Side-chain replacements in a minibinder against a SUKH-4 family immunity protein

The target was a SUKH-4 family immunity protein from Actinomycetes, possibly a single domain of it.

Target sequence: MITHNQLADAFGEENIVLLDDQKARTAHLSTKDLHLLTQVGLPRYAGPLFTTEVSQDGPGLFDIEEFEANGILNRVIFLGGPESDPYARFFLDTREGFVVLMMMTSAGSEAELVNTTLDAFVEFIYHIGRRYQSPEPETLAEVRQETDALESRLRERDAHAFREPEAWWHMAIDAIRQQGEMKHS

Starting minibinder sequence: MNVRVYEARLLERDENSVRLLLSAINEDGEDIEVNAFIKLVPAKDGDIYVMILADSKDGVMFERRRIGR

A model of the two together, with the target as the first chain:
């Protein structure tokens, strides 16, 4: 869906990070996910909701972690995180292809579905990042229309990302909407 | 983004949310105003998620925290 050129046009070629060949050989990625990470890439910064430049306390970009659960070997690859919470991390589950948000709590780590595919995740980041780059519209009505259109596009692309009111992208869109309200009041 | 808040004014309050205007000093020593919005979102399992949004001339911060019941 989203191409390397689309990311580069939006965020700058020098700010697109690709999975290197050495790590790609050991990641056991699907053909589609391999293409996305080695050829399309991720932006270093796509606004407050996603960056590959999280704090040094934690996994490095594209680090691979393995763990066994219920007799099944699981493998995840680190993609980045939100700018303001260094303990929240996005991972690709290479077995099922889900993108999950891992959060560290006093009771241990927990995972939450973010997107059903890496392709959807990259598309969300692209449109959300573009929204943060866009000039502020003159009127509240225009801001609401743009936010409604953004939400509608994202829901159509991956409705599971909005499954619950507390889901990551659902609350992220609510925040974008509220930011627009605050700027025009 | 680290700011030192010295005054807060309640702008609006709903059942699960508040909007505040914060007067603060930023990392460069400048006085700034920060529009803050805090909202509670109850989850099915009894946990509560908190949206924290802060917007100023220095940028926007978004944070989602999970707190227990």
């Amino acid at each position: 869906m989203i191409t390397h050129n689309q990311l580069a046009d939006a965020f700058g070629e020098e700010n697109i990070v690709l999975l290197d060949d050495q790590k790609a050989r050991t990641a056991h990625l699907s053909t589609k996910d391999l293409h996305l990470l080695t050829q399309v890439g991720l932006p270093r910064y796509a606004g407050p909701l996603f960056t590959t430049e999280v704090s040094q306390d934690g996994p490095g970009l594209f680090d691979i972690e393995e763990f066994e659960a219920n007799g099944i070997l699981n493998r995840v690859i680190f993609l980045g995180g939100p700018e303001s919470d260094p303990y929240a991390r996005f991972f690709l589950d290479t077995r099922e292809g889900f993108v999950v948000l891992m959060m560290m709590t006093s009771a241990g780590s927990e995972a939450e579905l973010v997107n059903t595919t890496l392709d959807a995740f990259v598309e969300f980041i692209y449109h959300i990042g573009r929204r943060y780059q866009s000039p502020e519209p003159e009127t509240l009505a225009e801001v609401r229309q743009e936010t409604d259109a953004l939400e509608s596009r994202l829901r159509e692309r991956d409705a599971h990302a909005f499954r619950e009111p507390e889901a990551w992208w659902h609350m992220a869109i609510d925040a974008i909407r509220q930011q627009g309200e605050m700027k025009h009041s | 983004m680290n700011v030192r808040v010295y005054e807060a004014r309640l702008l609006e309050r709903d059942e699960n949310s508040v909007r505040l205007l914060l007067s603060a000093i930023n990392e460069d020593g400048e006085d700034i105003e920060v529009n803050a919005f805090i909202k509670l979102v109850p989850a099915k399992d009894g946990d509560i998620y908190v949206m924290i949004l802060a917007d100023s001339k220095d940028g926007v911060m978004f944070e989602r925290r999970r707190i227990g019941r």

All structures and binding effects described here were inferred by computation, and none was observed experimentally.

1. The A36Y+F62E variant was predicted to bind the target far worse than the starting sequence, the first working design. Binder Phe62, on the fifth strand, had packed against target Leu49, Trp168, Met171, Ala172 and Ala175, whereas Ala36, on the third strand, only grazed target Met182. The variant could not be placed reliably on the target. Putting a carboxylate in the nonpolar site of Phe62 was the likelier cause, since burying an unpaired charge is costly, although the bulky tyrosine may have contributed.

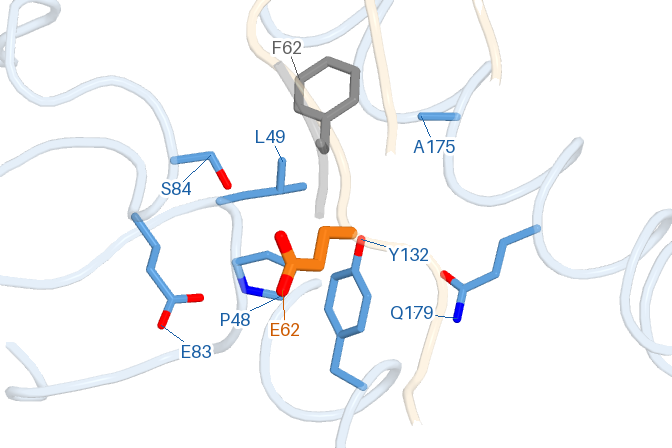
F62E near target Leu49, Tyr132 and Ala175, with the variant laid onto the earlier pose, the old side chain in gray, the new one in orange and target residues in blue. The close-ups each come from a single predicted structure, whose polar contacts are dashed; the text follows the consensus of the predictions, so the two can differ.

2. When introduced into the binder, F37H+K39Y+V60T was predicted to impair binding severely. Binder Phe37 had rested on target Gln178, Lys39 had lain just within reach of target Asp174, and Val60 had packed against target Pro48, Tyr132 and Gln179. No dependable model of the complex emerged. Histidine and threonine made two hydrophobic contact positions more polar, and tyrosine removed a positive charge near an acid, so any of the three could have mattered.

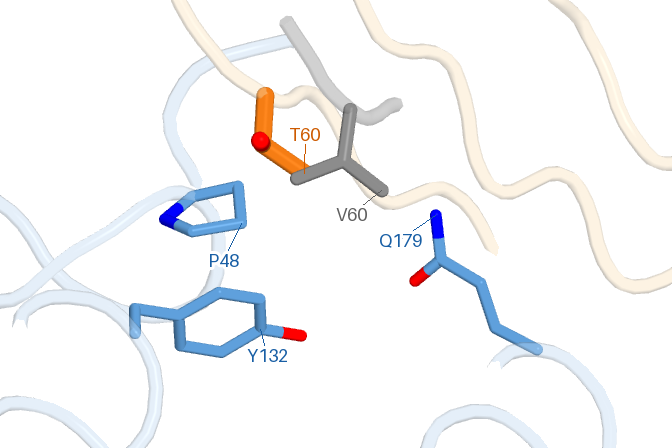
V60T with target Pro48, Tyr132 and Gln179.

3. For variant F37E+F62I, computed affinity fell far below that of the working design, and the binding arrangement was again uncertain. Isoleucine kept binder position 62 hydrophobic, but it is smaller than phenylalanine and may not have spanned the site between target Leu49 and Trp168. Glutamate at position 37 also replaced the ring lying on target Gln178 with a charge, so the effect of isoleucine alone remained unknown.

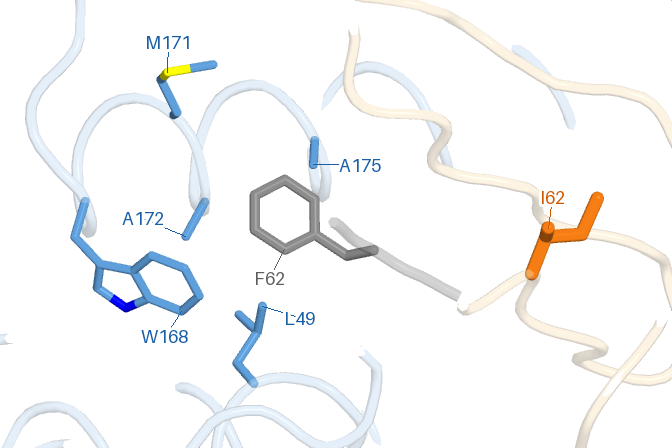
F62I, laid onto the earlier pose, with target Leu49, Trp168, Met171, Ala172 and Ala175.

4. According to the structural model, F37L+R64E greatly decreased binding. Binder Arg64, on the fifth strand, had formed a salt bridge with target Glu112, donated a hydrogen bond to the backbone of target Glu166 and packed against target Trp168 and Met171. The variant yielded no trustworthy complex. A glutamate here would be expected to repel Glu112 and could not donate that hydrogen bond, a plausible explanation, though the ring of binder Phe37 was lost as well.

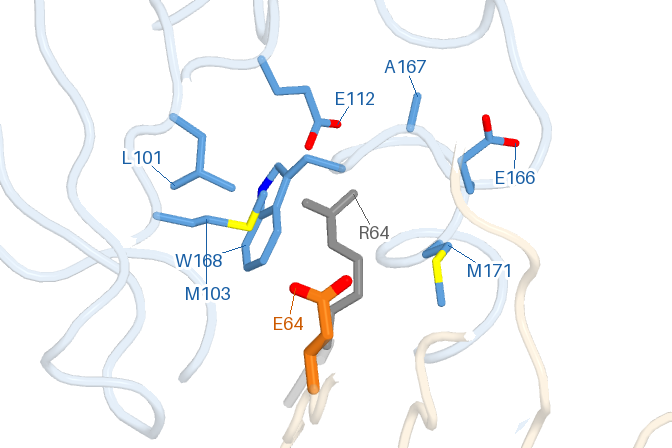
R64E, laid onto the earlier pose, with target Glu112, Glu166, Trp168 and Met171.

5. With D14E+E63L, the binder was predicted to grip the target better. Binder Glu63 had sat against target Asp85, bringing two negative charges together, and Leu63 kept the packing without the charge. New salt bridges also appeared from binder Arg65 to target Asp85 and from binder Lys39 to target Asp174, although binder Met51 lost its contact with Asp174. Position 14, on the first strand, had no lasting contact with the target in either form, so relief of repulsion at position 63 was the more likely source of the gain. This variant became the working design.

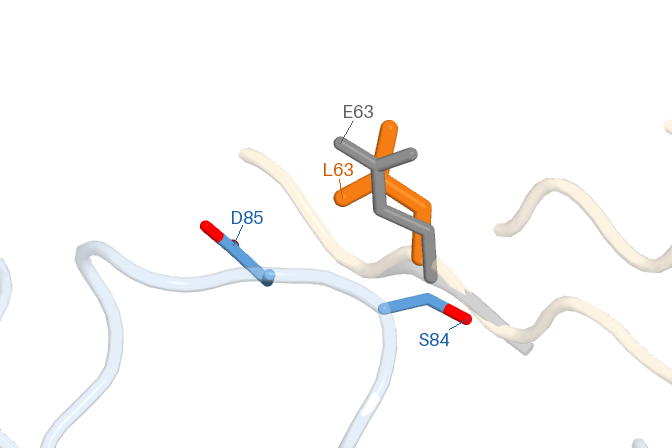
E63L with target Ser84 and Asp85.

6. Given R19M+R65Y, predicted binding dropped sharply. Binder Arg19, on the second strand, had packed on target Met182 and hydrogen-bonded to target Ser185. Methionine packed on target Gln179 and Met182 but lost the hydrogen bond. Binder Arg65 had paired with target Asp85 and touched target Met103, whereas tyrosine made no persistent contact. The bridge from binder Lys39 to target Asp174 also disappeared. The loss of these polar links probably outweighed the new contacts, such as those of binder Asn35 with target Gln179 and Lys183.

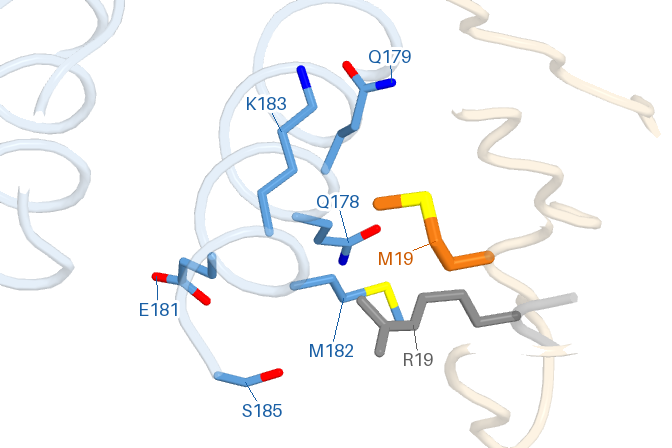
R19M with target Gln179, Met182 and Ser185.

7. The A43R+L53V+R64P variant was predicted to bind the target much worse, and the binder shifted on its surface. Binder Arg43 took over the salt bridge with target Glu112, but Pro64 touched only target Met103, giving up all the interactions of Arg64. On the fourth strand, Val53 kept most of the packing of Leu53 but no longer reached target Gln178. Proline lacks a backbone amide hydrogen and may have distorted its strand. Supplying Glu112 with another partner was evidently not enough to compensate in this variant.

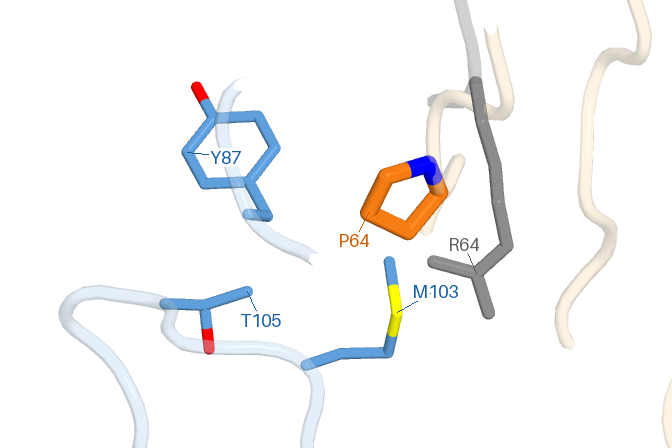
R64P with target Tyr87, Met103 and Thr105, the old binder laid onto the new pose.

8. When introduced into the working design, N35M+P42Y+V60Y strongly impaired predicted binding. Binder Asn35 had packed on target Met182, Pro42 had scarcely touched target Glu166, and Val60 had lain against target Pro48 and Gln179. The variant had no credible modelled position on the target. Tyrosine may have been too large for the space occupied by valine, but there were no new contacts with which to test that reading.

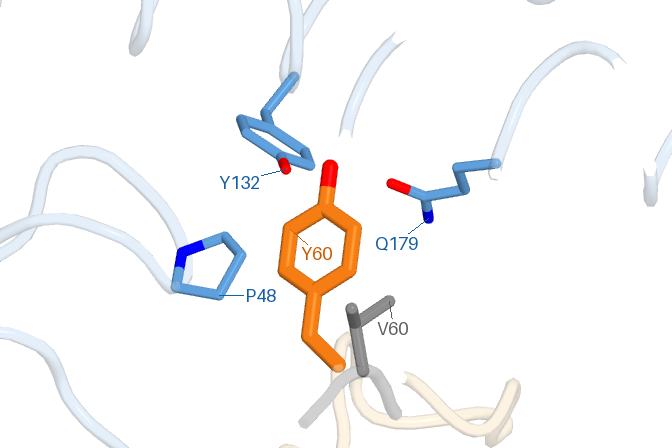
V60Y, laid onto the earlier pose, with target Pro48, Tyr132 and Gln179.

9. Variant F37I+K44E had a lower computed affinity than the working design. Binder Ile37 retained the contact with target Gln178 and added one with target Met182. In the loop after the third strand, however, binder Lys44 had formed a salt bridge with target Glu164, and Glu44 placed a like charge beside it. Turning attraction into repulsion was the simplest explanation, though a cost from the isoleucine could not be excluded.

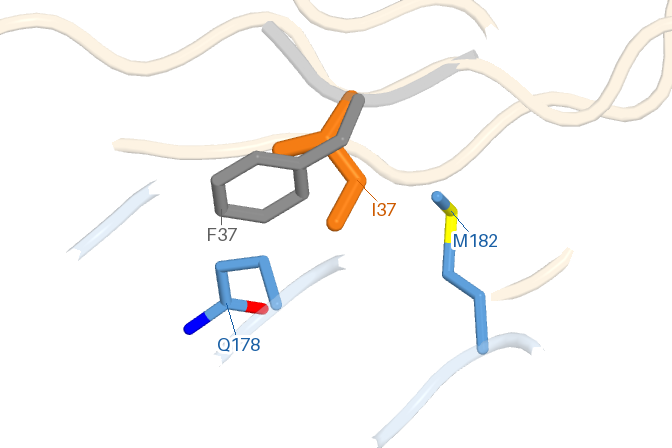
F37I with target Gln178 and Met182.

10. According to the structural model, P42Y+A43S increased binding. Both positions lay on the binder's third strand. Ser43 packed on target Glu166 as alanine had, Tyr42 only brushed target Pro165 and Glu166, and binder Met51 regained its contact with target Asp174. These small differences did not clearly explain the gain, although tyrosine generally suits a strand better than proline and may have steadied it. The result also suggested that P42Y had not by itself caused the loss in variant 8. Both replacements entered the working design.

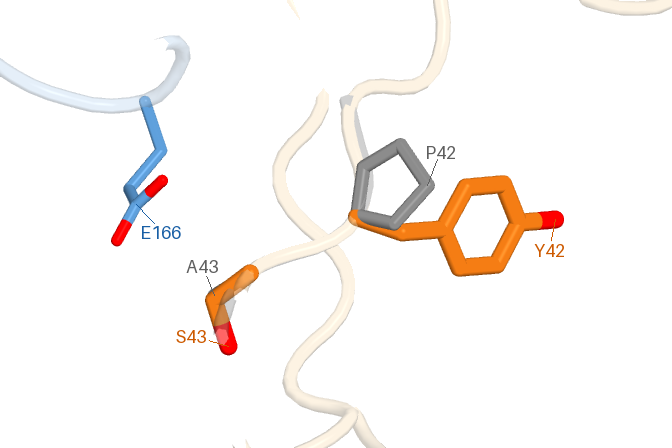
A43S and P42Y with target Glu166.

11. With L63H+R64H, the binder was expected to grip the target far worse. Binder His63 still packed on target Asp85, and both it and the backbone of binder Phe62 gained hydrogen bonds to target Ser84. Binder His64 stayed against target Trp168 and Met171, but it formed only a hydrogen bond with target Glu112 in place of the salt bridge, and it lost the link to the backbone of target Glu166. A shorter, mostly neutral side chain probably could not stand in for arginine, although position 63 may have shared in the loss.

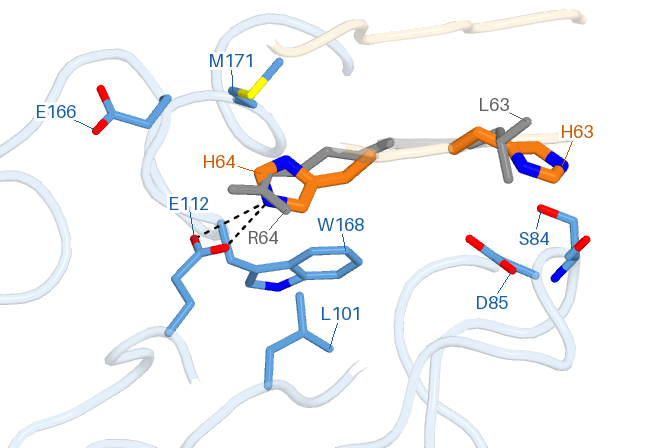
R64H and L63H with target Ser84, Asp85, Glu112, Glu166, Trp168 and Met171.

12. Given L53Y+R64L, computed binding dropped steeply, and the complex could not be modelled with confidence. Binder Leu53 had packed along the target helix bearing Gln178, Gln179 and Met182, where tyrosine would need more room. Leucine at binder position 64 could in principle cover target Trp168 and Met171, but it offered nothing to target Glu112 or the backbone of Glu166. Either replacement might have been responsible.

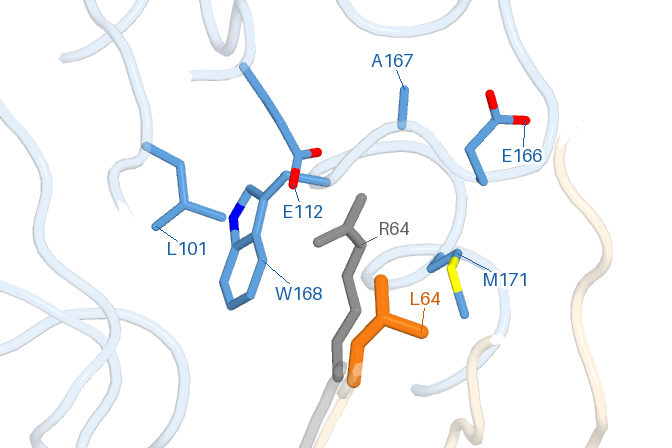
R64L, laid onto the earlier pose, with target Glu112, Glu166, Trp168 and Met171.

13. The F37L+M51I variant was predicted to bind the target much more weakly. Binder Leu37 spread its packing from target Gln178 to Ala175, Gln179 and Met182. On the fourth strand, Met51 had lain on target Asp174 and Ala175, whereas Ile51 touched only target Met171. The bridge from binder Lys39 to target Asp174 was lost, as was the packing of binder Leu53 on target Gln178, while new contacts formed around target Gln178, Gln179 and Met182. Branched side chains may have seated the sheet less well on this helix, despite the wider reach of Leu37.

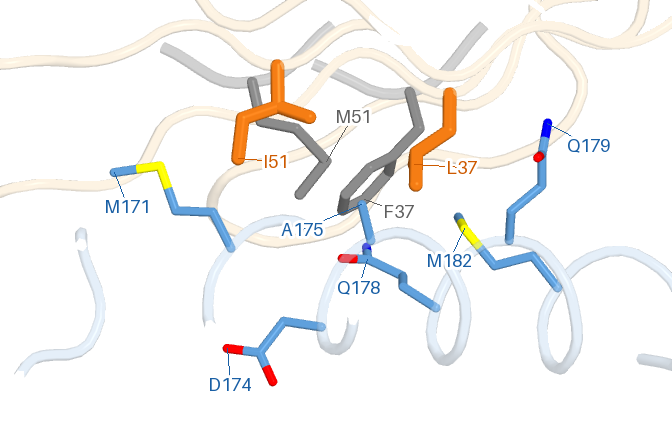
F37L and M51I with target Met171, Asp174, Ala175, Gln178, Gln179 and Met182.

14. When introduced into the binder, R19I+M61E was predicted to impair binding. Binder Ile19 kept the packing on target Met182 but could not hydrogen-bond to target Ser185. Binder position 61 made only marginal contact with target Ser84 before and after. Gains elsewhere, including a salt bridge from binder Asp55 to target Lys183, did not compensate. As in variant 6, the missing bond to Ser185 was a possible cause, and Glu61 also added negative charge near an acidic target loop.

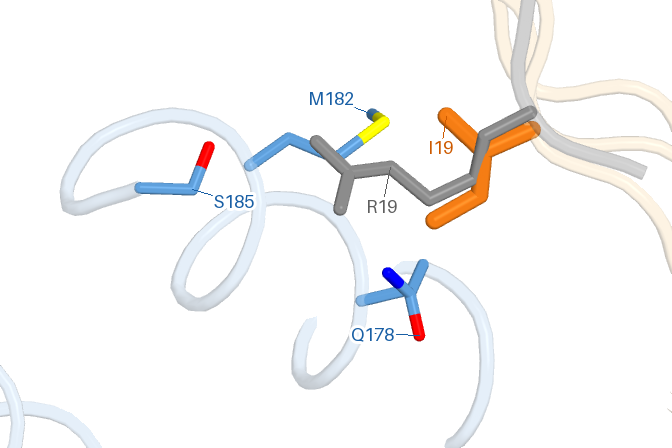
R19I with target Gln178, Met182 and Ser185.

15. For variant L53Y+R64K+R65G, predicted affinity was greatly decreased relative to the working design. Binder Lys64 reproduced the interactions of arginine and also touched target Met103. Binder Tyr53 left target Gln178 but packed on Ala175 and hydrogen-bonded to Gln179. Gly65 abolished the salt bridge with target Asp85, and binder Tyr49 lost its packing on target Met171. The missing bridge and a flexible glycine within a strand were plausible causes, but neither Lys64 nor Tyr53 was shown to be harmless.

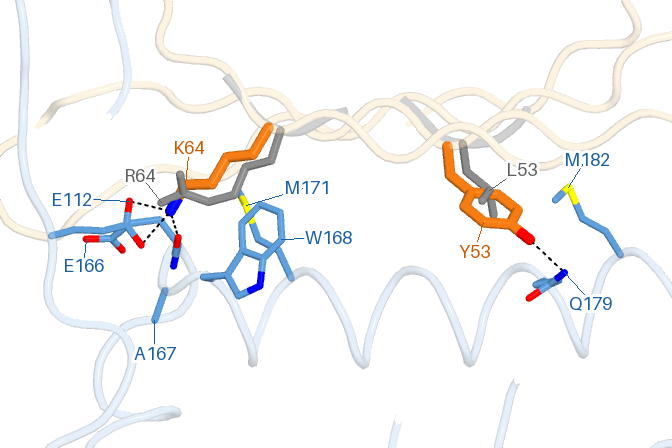
R64K and L53Y with target Glu112, Glu166, Trp168, Met171, Gln179 and Met182.

16. According to the structural model, R19Y+F37Y+Y49E decreased binding by a large margin. Binder Tyr19 stayed on target Met182 without the hydrogen bond to Ser185, and Tyr37 stayed on target Gln178. Binder Glu49, on the fourth strand, touched target Glu166 and Met171 as tyrosine had. So little changed in the contacts that they hardly accounted for the size of the loss. Exchanging an aromatic ring for a carboxylate on this acidic part of the target may have been costly.

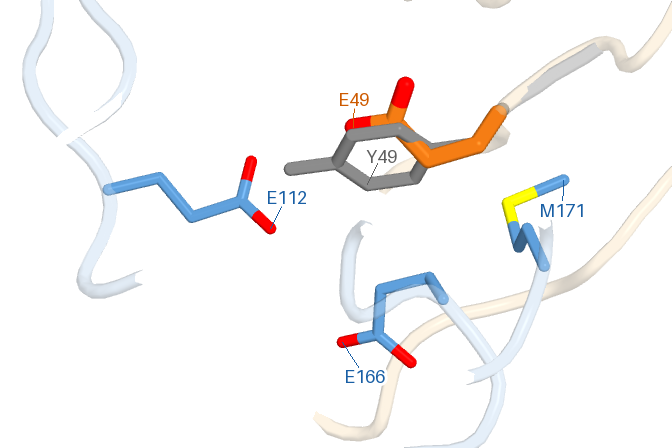
Y49E with target Glu112, Glu166 and Met171.

17. With D31E+S43A+D47S, the binder was predicted to grip the target better. Binder position 43 returned to alanine and still packed on target Glu166, while positions 31 and 47 had no sustained contact with the target before or after. The contacts therefore did not explain the gain. Removing the charge of Asp47 might have eased longer-range repulsion from the acidic target, and the reversion suggested that Ser43 had not been essential in variant 10. This variant became the working design.

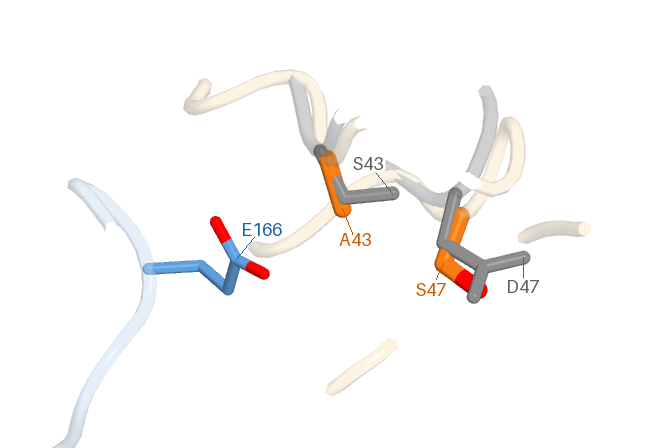
S43A and D47S with target Glu166.

Variant 17 was the best design overall. It carried D14E+D31E+P42Y+D47S+E63L relative to the starting sequence, was predicted to bind far better, and had a confidently modelled interface.

Final minibinder sequence: MNVRVYEARLLEREENSVRLLLSAINEDGEEIEVNAFIKLVYAKDGSIYVMILADSKDGVMFLRRRIGR

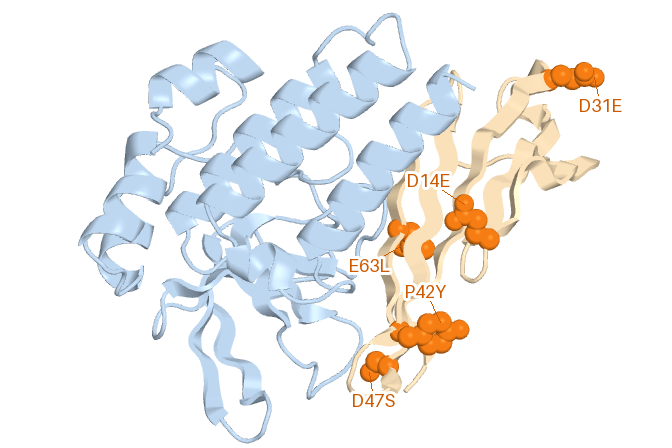
The final complex, with the target in pale blue, the binder in pale orange and the side chains that differ from the start as orange spheres.

Every variant combined several replacements, so the preferences of individual positions remained inferences. The predictions favored a binder sheet presenting hydrophobic side chains to the target helix that includes Trp168 and Met182. Binder Phe62 supplied an aromatic ring to the site formed by target Leu49, Trp168, Met171, Ala172 and Ala175. Along the helix lay binder Phe37, Val41, Tyr49, Met51 and Leu53, with the compact Val60 against target Pro48 and Gln179.

Around this core, the predictions favored positive charges facing the target's acids: binder Lys39 with target Asp174, Lys44 with Glu164, Arg64 with Glu112, Arg65 with Asp85 and Arg66 with Glu110. Binder Arg64 combined charge, hydrogen bonding and packing, and every variant that replaced it fared far worse. Binder Arg19 provided a hydrogen-bond donor for target Ser185, and binder Asp55 was an acid with a suitable partner in target Lys183. Beside target Asp85, an uncharged leucine was preferred to glutamate at binder position 63, and tyrosine was accommodated at position 42.

The predictions argued against acids at binder positions 44, 49, 62 and 64, against proline or glycine in the fifth strand, and against changing the size or shape of the core side chains. Additional contacts did not make up for lost ones in several variants, and the predicted gains came from changes at or beyond the edge of the interface that left the core side chains in place.